# Editing a nanobody against a nuclear transport factor 2 family protein

The starting design was a 125-residue nanobody directed at a nuclear transport factor 2 family protein from Betaproteobacteria. It sat across a helix, adjoining strands and several loops, chiefly through its third complementarity-determining region (CDR3). All structures and outcomes here were computed, and no affinity was measured.

Target sequence: MGFKRDSGSSADVSLIKALVRNQFESLTWTREKEADWDGFADTFLPGASLFPAARPVKPQTVDQFVDRMKRLRAEGKLATFEETPLGCEIRVFGNVAVAFVACEMLENGSTTTRDVSAAVLVRDHDRWCIVAQAWDSETETRKIPADLAVREAQ

Starting nanobody: QVQLVESGGGSVQAGGSLRLSCAASGQTDSIFAMGWFRQAPGKEREGVAALATRDGDTYYADSVKGRFTVSLDNAKNTVYLQMNSLKPEDTALYYCAALGEDRFSKLLVEYYDYWGQGTQVTVSA

In silico complex, binder last:
């Protein structure tokens, strides 16, 4: 313990936004180029848990998620994948934060879906890491909140 | 595995309605979603509507929103597609399909593992 570097301010919000952007951009791939799987995994603290939209809920490890995505690409089911962050809402208290982030996914260049992730983050060794992330999809009756549906300026 | 049998196709004039049925049998407890897909002559097969079997969420292609409704009868393992306000552009061979793993999209053809034989829907002007 002993030392706490930051005041939990706009600087932390900016760092977390960059982390989330890096996570989504790391998952983008083409037929010729794989995703940055290591970059994706590095946004998480080791041992982080992922909670997909499916029910009943079954937690996944980061490695399990990555392996599942690799299989989708390798099997040709998802030859191209683009994930673009939209808006986000972030709250910080000391070395703890939550993020509520919308994103848009383009699957095989033809199918667009959107979801919202809720993430719990911790700062460890002057670095923000995600320790848990859960998400659910936009549907006809469940729309992304308007304040999250707009891409933020870079 | 899972077997799917569609029924309810036919011919109707524009503005009319049809209801398609898809009965699922076999290892149905492994299904994450059931979907309706269609293929018009000279076009690729496309997603129309789907229902996530575990939570009841529904998904629709933009071209059918407000006109088509997908629903499930759990007791009969049967998914339905109620098609209202039909247009000539809806003419196609309609397929029932089942998703054997959880996926982001419920309307992406490439994700679906199990397929029926199809039922023809023809909408005349």
């Amino acid at each position: 313990m002993g030392f706490k570097r930051d005041s939990g301010s706009s600087a932390d919000v900016s760092l977390i936004k960059a982390l989330v952007r890096n996570q989504f951009e790391s998952l983008t791939w083409t037929r010729e180029k794989e995703a940055d799987w290591d970059g994706f995994a590095d946004t998480f603290l080791p041992g982080a848990s992922l909670f997909p939209a499916a029910r009943p809920v079954k937690p996944q490890t980061v490695d399990q998620f990555v392996d599942r995505m690799k299989r989708l690409r390798a099997e040709g089911k998802l030859a191209t994948f683009e994930e673009t962050p939209l808006g986000c809402e972030i709250r910080v208290f000391g070395n703890v934060a939550v993020a509520f982030v919308a994103c848009e996914m383009l699957e095989n260049g033809s199918t667009t879906t959107r979801d919202v992730s809720a993430a719990v983050l911790v700062r460890d060794h002057d670095r923000w890491c995600i320790v848990a992330q859960a998400w659910d999809s936009e549907t006809e009756t469940r729309k992304i909140p308007a304040d999250l549906a707009v891409r933020e300026a870079q | 595995q899972v077997q799917l049998v569609e029924s309810g196709g036919g011919s109707v004039q524009a503005g009319g309605s049809l209801r398609l049925s898809c009965a699922a049998s076999g290892q149905t407890d492994s299904i994450f979603a059931m979907g309706w897909f269609r293929q018009a002559p000279g076009k690729e097969r496309e997603g129309v509507a789907a229902l996530a079997t575990r939570d009841g969420d529904t998904y629709y292609a933009d071209s059918v929103k407000g006109r088509f409704t997908v629903s499930l009868d759990n007791a009969k393992n049967t998914v339905y597609l109620q098609m209202n306000s039909l247009k000539p552009e809806d003419t196609a061979l309609y397929y029932c399909a089942a998703l054997g793993e959880d996926r982001f999209s419920k309307l992406l053809v490439e994700y679906y593992d199990y397929w029926g034989q199809g039922t023809q829907v023809t909408v005349s002007a």

Numbering is sequential along each chain, with no antibody scheme applied, and residues belong to the nanobody unless assigned to the target. In CDR3, Phe104 lay in a hydrophobic pocket formed by target Phe65, Met69, Phe81 and Met105, while Glu101 and Asp113 paired with target Arg71 and Lys77. Asp57 in CDR2 and framework Lys65 formed salt bridges with target Arg142 and Glu140. Each variant was compared with the working design, the best up to that point.

## Leucine in place of Asp55, isoleucine in place of Tyr111

These CDR2 and CDR3 edits were predicted to be severely damaging, leaving no reliable pose. Asp55 had only grazed target Arg55, whereas Tyr111 had packed against target Leu72 and hydrogen-bonded to target Glu107. Isoleucine cannot make that side-chain bond, although either edit could have been responsible.

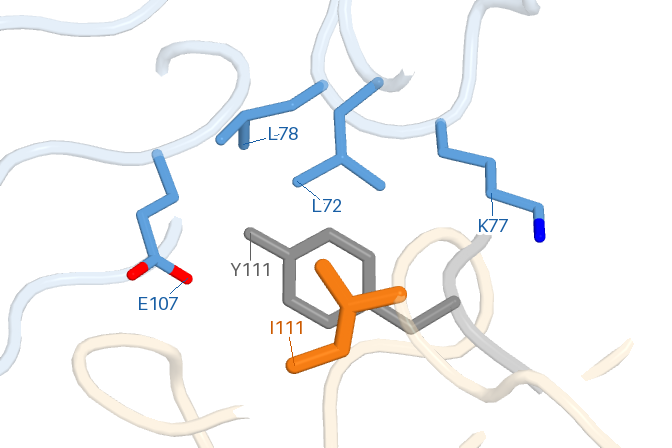
Isoleucine in place of Tyr111 near target Leu72 and Glu107, with the old side chain gray, the new orange and the target blue. Only one of the repeated predictions is pictured each time, with dashes for its possible hydrogen bonds; some don't hold up in repeat predictions, and the text doesn't count them.

## Glutamate in place of Asp55, alanine in place of Asp102

This pair was also expected to hurt greatly, and the variant could not be placed with confidence. Glutamate kept the charge at 55, while alanine removed a CDR3 carboxylate lying against target Ala54. Those modest contacts did not explain so large a loss.

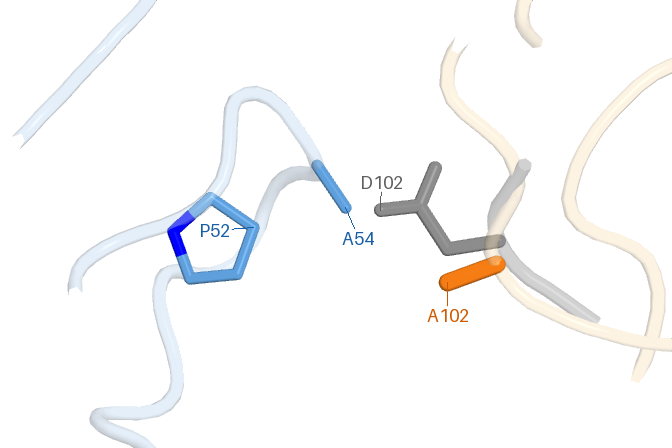
Alanine in place of Asp102, overlaid on the earlier pose beside target Pro52 and Ala54.

## Histidine in place of Thr58 and of Glu110

The two histidines were predicted to impair binding sharply, with no dependable pose. Thr58 in CDR2 had scarcely reached the target, but Glu110 in CDR3 had rested on target Lys77. Losing an acid beside that lysine may have contributed.

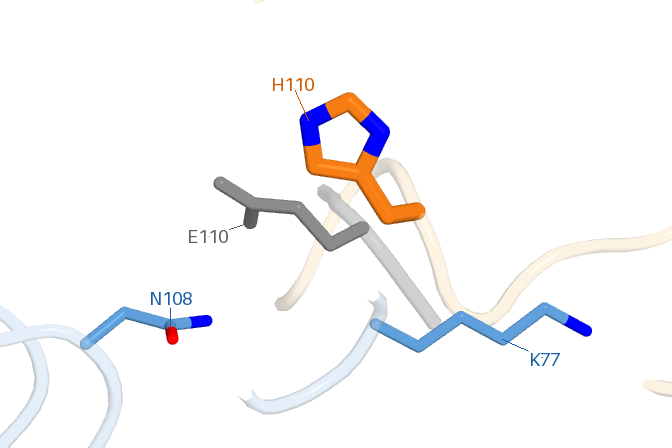
Histidine in place of Glu110 near target Lys77 and Asn108.

## Aspartate in place of Phe32

This CDR1 edit was predicted to destabilize the complex severely, and the pose became uncertain. Phe32 had packed on target Ala54, whose methyl group probably suited a ring far better than a short, charged side chain.

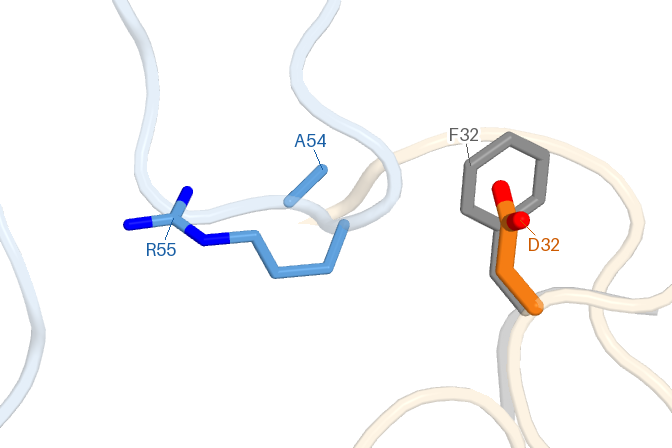
Aspartate in place of Phe32 near target Ala54 and Arg55.

## Tyrosine in place of Arg103

Tyrosine at this CDR3 position was predicted to be tolerated, without gain. It kept the packing on target Leu72 and replaced a like-charge encounter with target Lys77 by a hydrogen bond. Phe32, Phe104 and Tyr111 each lost some packing, perhaps offsetting that benefit. The starting design remained the working design.

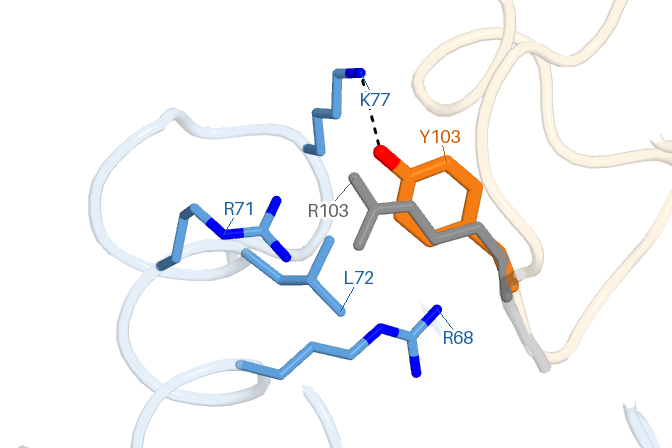
Tyrosine in place of Arg103 near target Leu72 and Lys77.

## Tyrosine in place of Phe32, tryptophan in place of Phe104

This variant was superior by the score and became the working design. Tyr32 still rested on target Ala54. Trp104 packed on target Met69, Phe81 and Met105 and added a hydrogen bond to target Asp115, while Asp102 gained one to the backbone of target Ala54. The indole plausibly satisfied both the hydrophobic and polar parts of the pocket, but its contribution was not isolated.

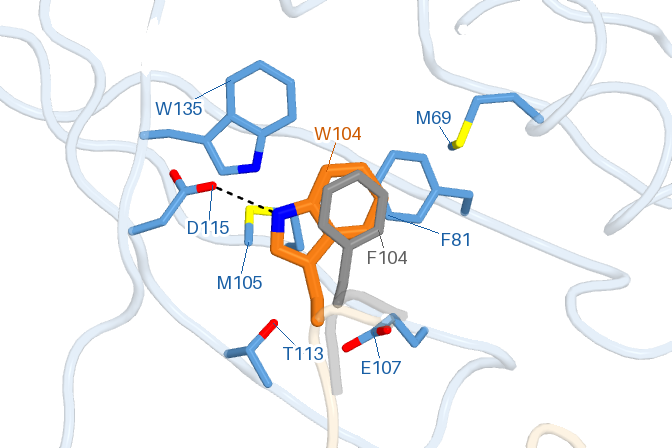
Tryptophan in place of Phe104 among target Met69, Phe81, Met105 and Asp115.

## Tyrosine in place of Asp102 and of Arg103

Together, these CDR3 tyrosines were predicted to improve binding, and both were carried forward. Tyr102 packed on target Ala53 and Ala54, keeping the backbone hydrogen bond to target Arg68. Tyr103 lay against target Leu72 and Lys77, removing a positive charge near target Arg68 and Lys77, and Glu101 gained a salt bridge to that arginine. Since Tyr103 alone had been neutral earlier, the gain may have depended on its new neighbors.

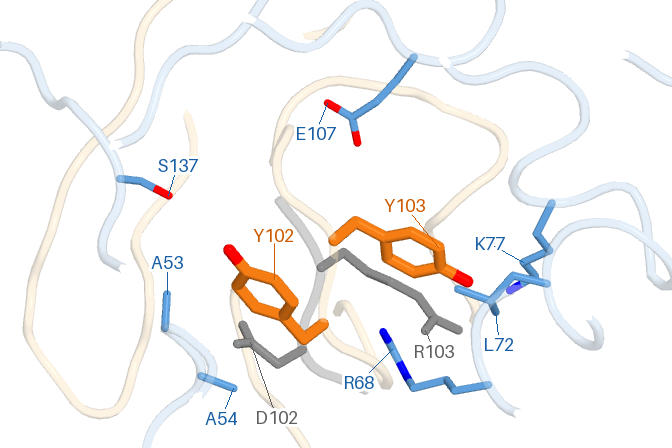
Tyrosines in place of Asp102 and Arg103 near target Ala53, Ala54, Arg68, Leu72 and Lys77.

## Lysine in place of Trp104, glutamine in place of Leu108

These CDR3 edits were expected to hurt badly. Lys104 formed a salt bridge with target Asp115 but lost the packing on target Phe65, Met69 and Phe81. Gln108 stayed on target Thr111 and added a hydrogen bond. The new polar interactions probably could not repay the loss of a large ring from the pocket.

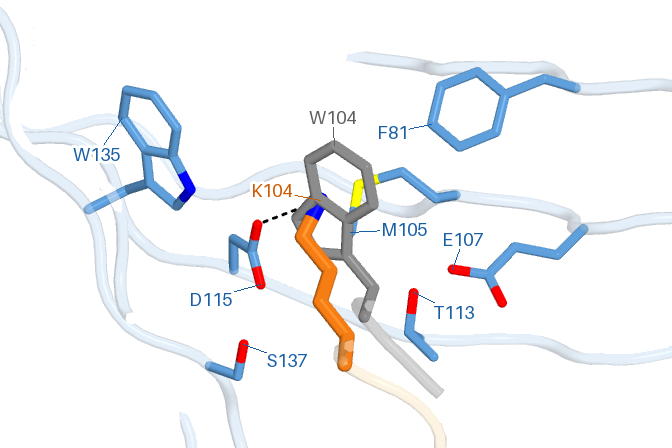
Lysine in place of Trp104 near target Phe81, Met105 and Asp115.

## Glycine in place of Arg54

Removing this CDR2 side chain was predicted to be advantageous, and the edit was kept. Arginine had packed on target Arg55 and Pro56, whereas glycine made almost no contact. Elsewhere, Tyr103 and Tyr111 reached target Leu78. Taking a bulky positive group away from a target arginine may have let the nanobody settle more closely.

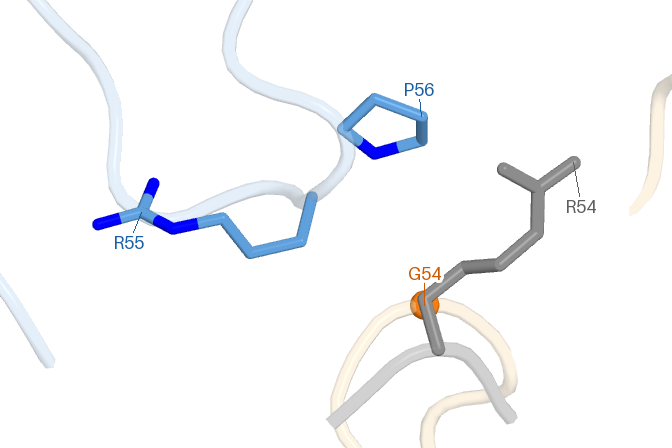
Glycine in place of Arg54 beside target Arg55 and Pro56.

## Arginine in place of Lys106

This conservative CDR3 edit was predicted to leave binding about the same and was not kept. Lysine had made no persistent contact, while arginine hydrogen-bonded to target Ser137. That bond may have been worth little against competing water, and Tyr103 lost its hold on target Leu78.

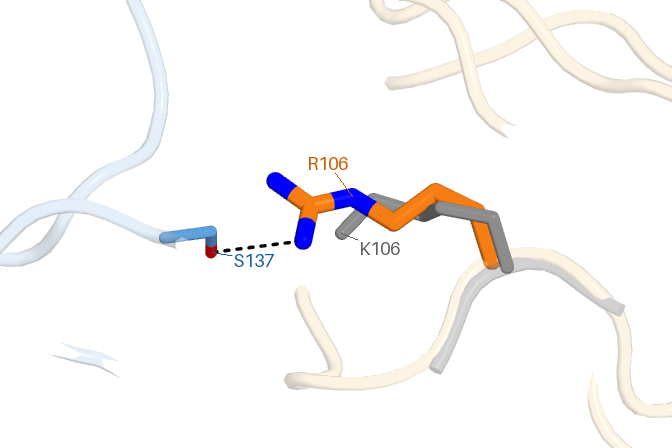
Arginine in place of Lys106 near target Ser137.

## Histidine in place of Tyr59

Histidine at this CDR2 position was expected neither to help nor to hurt, and tyrosine stayed. The smaller ring largely lost the packing on target Thr139, suggesting that this contact contributed little.

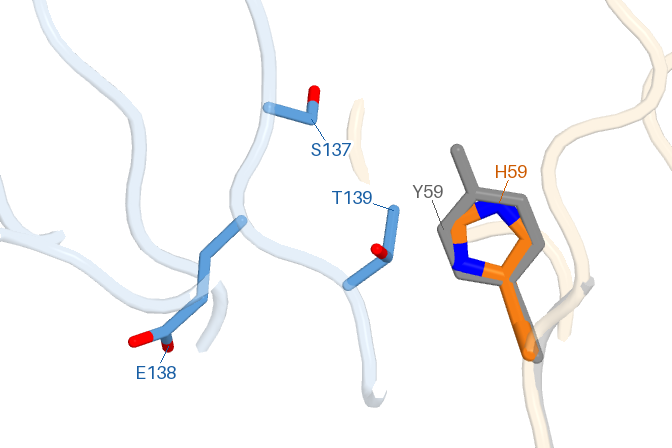
Histidine in place of Tyr59 near target Thr139.

## Tyrosine in place of Glu101, isoleucine in place of Leu108

The variant with these CDR3 edits was inferior by the score. Tyr101 gave up the salt bridge with target Arg71 for packing and a hydrogen bond with target Glu75, and Trp104 lost its bond to target Asp115. Isoleucine still packed on target Thr111, making the lost acid the likelier cause.

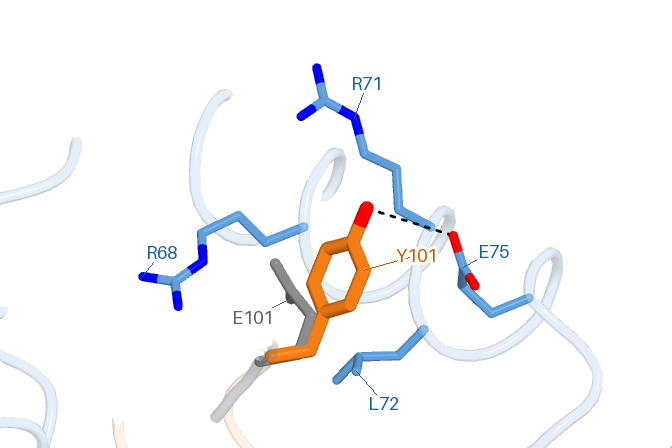
Tyrosine in place of Glu101 near target Arg68, Arg71 and Glu75.

## Phenylalanine in place of Asp55, threonine in place of Asp113

Replacing both acids was predicted to destabilize the complex greatly. Phe55 still packed on target Arg55 but offered no opposite charge, and Thr113 in CDR3 could not sustain the salt bridge with target Lys77. Either loss may have outweighed relief of the repulsion between Asp55 and target Asp136.

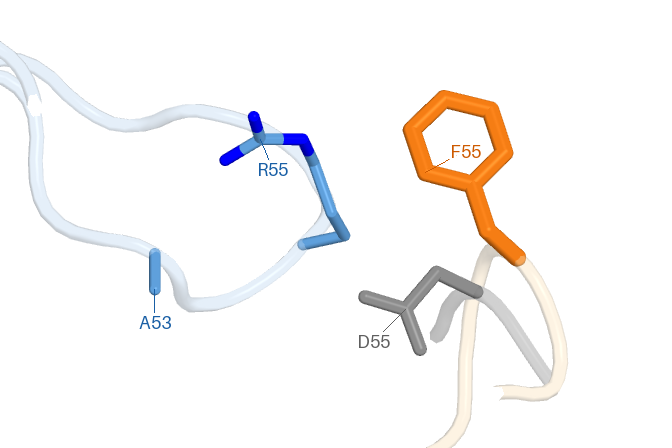
Phenylalanine in place of Asp55 near target Ala53 and Arg55.

## Alanine in place of Thr58, asparagine in place of Tyr102

These smaller residues were predicted to be tolerated but brought no gain and were not adopted. Position 58 remained marginal to the interface. Asn102 lost the packing on target Ala53 and Ala54 yet kept the backbone bond to target Arg68, suggesting that the ring was dispensable.

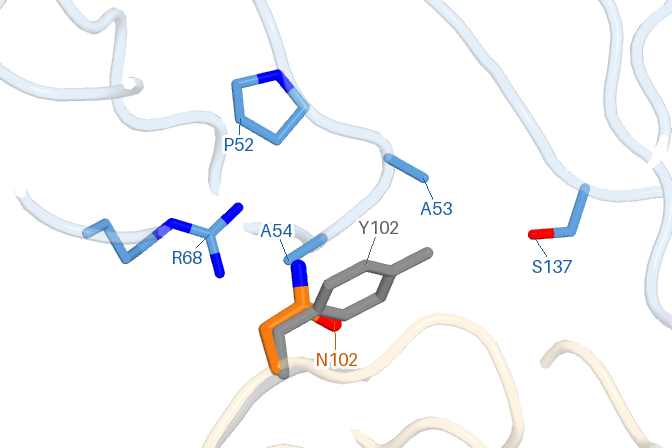
Asparagine in place of Tyr102 near target Ala53, Ala54 and Arg68.

## Histidine in place of Glu110, leucine in place of Tyr111

These adjacent CDR3 edits were predicted to impair binding severely. Both new residues packed on target Lys77, but the hydrogen bonds from Glu110 to target Asn108 and from Tyr111 to target Glu107 disappeared. So did the backbone bond from Ser105 to that glutamate. Packing alone apparently could not replace this polar network.

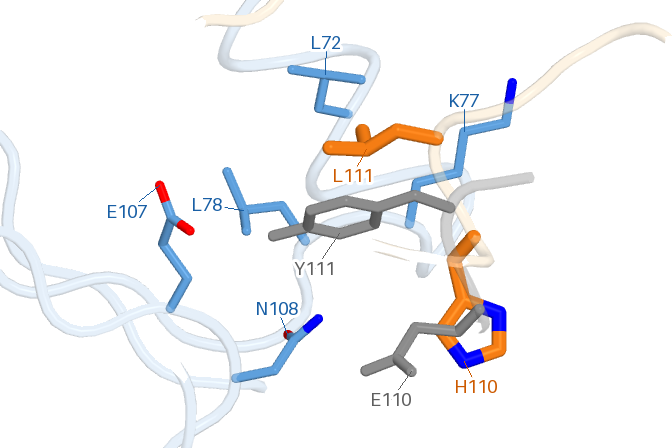
Histidine and leucine in place of Glu110 and Tyr111 near target Lys77, Glu107 and Asn108.

## Leucine in place of Gly100, aspartate in place of Tyr102

This CDR3 pair was expected to help and entered the working design. The restored Asp102 kept its contacts with target Ala54 and Arg68 but did not pack on target Ala53. Neither glycine nor leucine at 100 touched the target steadily, so the contacts did not explain the gain. Leucine may have stiffened the loop, or aspartate may have suited the nearby arginine.

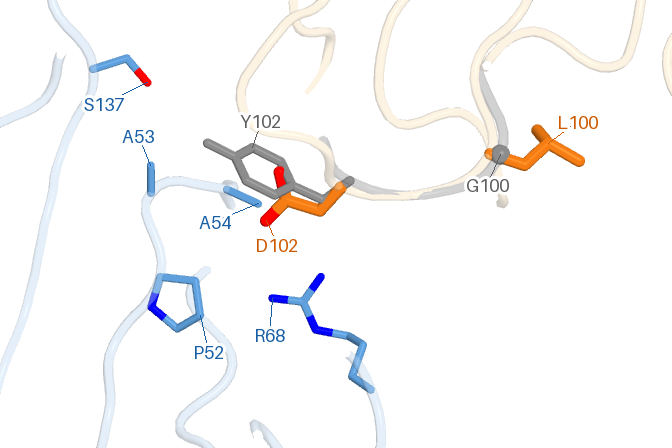
Leucine and aspartate in place of Gly100 and Tyr102, with target Ala53, Ala54 and Arg68.

## Glutamate in place of Tyr111

This single CDR3 edit was predicted to be damaging. It removed the packing on target Lys77 and Leu78 and put a negative charge beside target Glu107, formerly a hydrogen-bond partner. Both the ring and its hydroxyl had probably been useful.

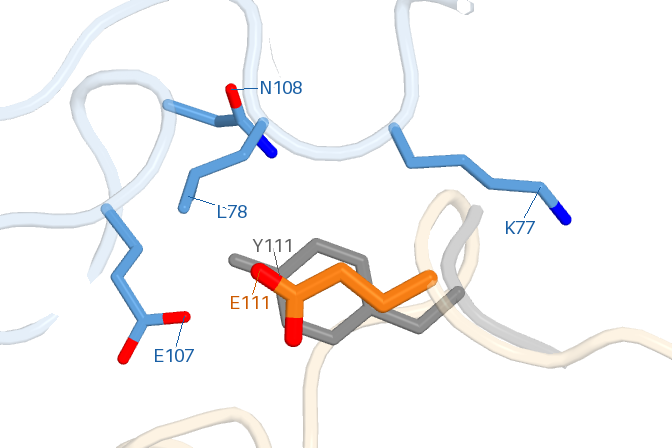
Glutamate in place of Tyr111 near target Lys77, Leu78 and Glu107.

## Proline in place of Asp55, phenylalanine in place of Tyr103

This variant was inferior by the score. Pro55 still touched target Arg55, but lacked the charge and may have constrained CDR2. Phe103 kept target Leu72 and Lys77 but lost target Leu78, and Trp104 lost its backbone bond to target Glu107. The two effects could not be separated.

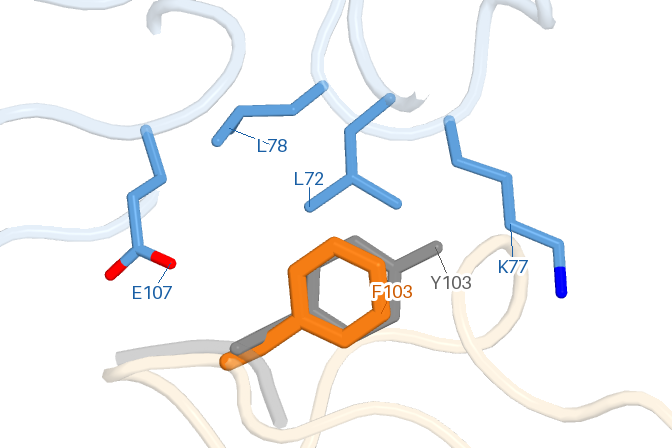
Phenylalanine in place of Tyr103 near target Leu72, Lys77 and Leu78.

## The final design and what the target favored

The best design carried Tyr32, Gly54, Leu100, Tyr103 and Trp104, with position 102 back at its original aspartate. It had a confidently modelled interface and was far superior to the start by the score.

Final nanobody: QVQLVESGGGSVQAGGSLRLSCAASGQTDSIYAMGWFRQAPGKEREGVAALATGDGDTYYADSVKGRFTVSLDNAKNTVYLQMNSLKPEDTALYYCAALLEDYWSKLLVEYYDYWGQGTQVTVSA

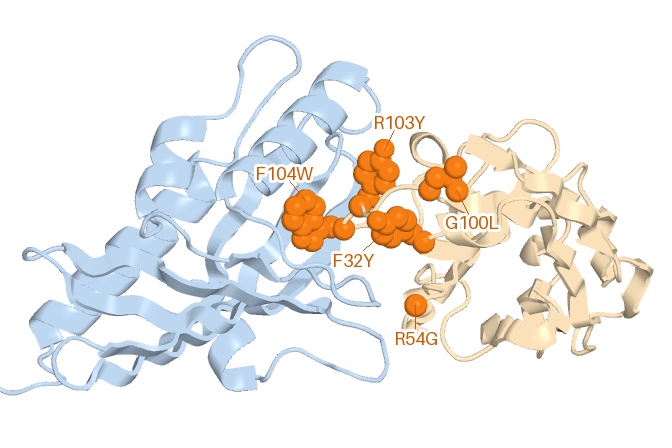
The final complex, with the target pale blue, the nanobody pale orange and side chains differing from the start as orange spheres.

The predictions favored an aromatic CDR3 flanked by acids. Tryptophan at 104 filled the hydrophobic pocket while bonding to target Asp115. Tyrosines at 103 and 111 covered target Lys77 and Leu78, with Tyr111 also bonding to target Glu107. Glu101 met target Arg68 and Arg71, Asp113 met target Lys77, and Glu110 bonded to target Asn108. Outside CDR3, the predictions favored a ring at 32 and glycine over arginine at 54. Positions 58, 59 and 106 accepted modest edits, and 102 accepted aspartate, asparagine or tyrosine. The salt bridges of Asp57 and Lys65 persisted but were never tested.

The clearest things to avoid were acids at 32 and 111, each predicted to be damaging alone. Paired edits also argued, less directly, against lysine at 104, aliphatic residues at 111 and removal of the acids at 101, 110 and 113. Every variant that replaced Asp55 was predicted to be inferior, though always with a second edit, so keeping it remained the cautious choice.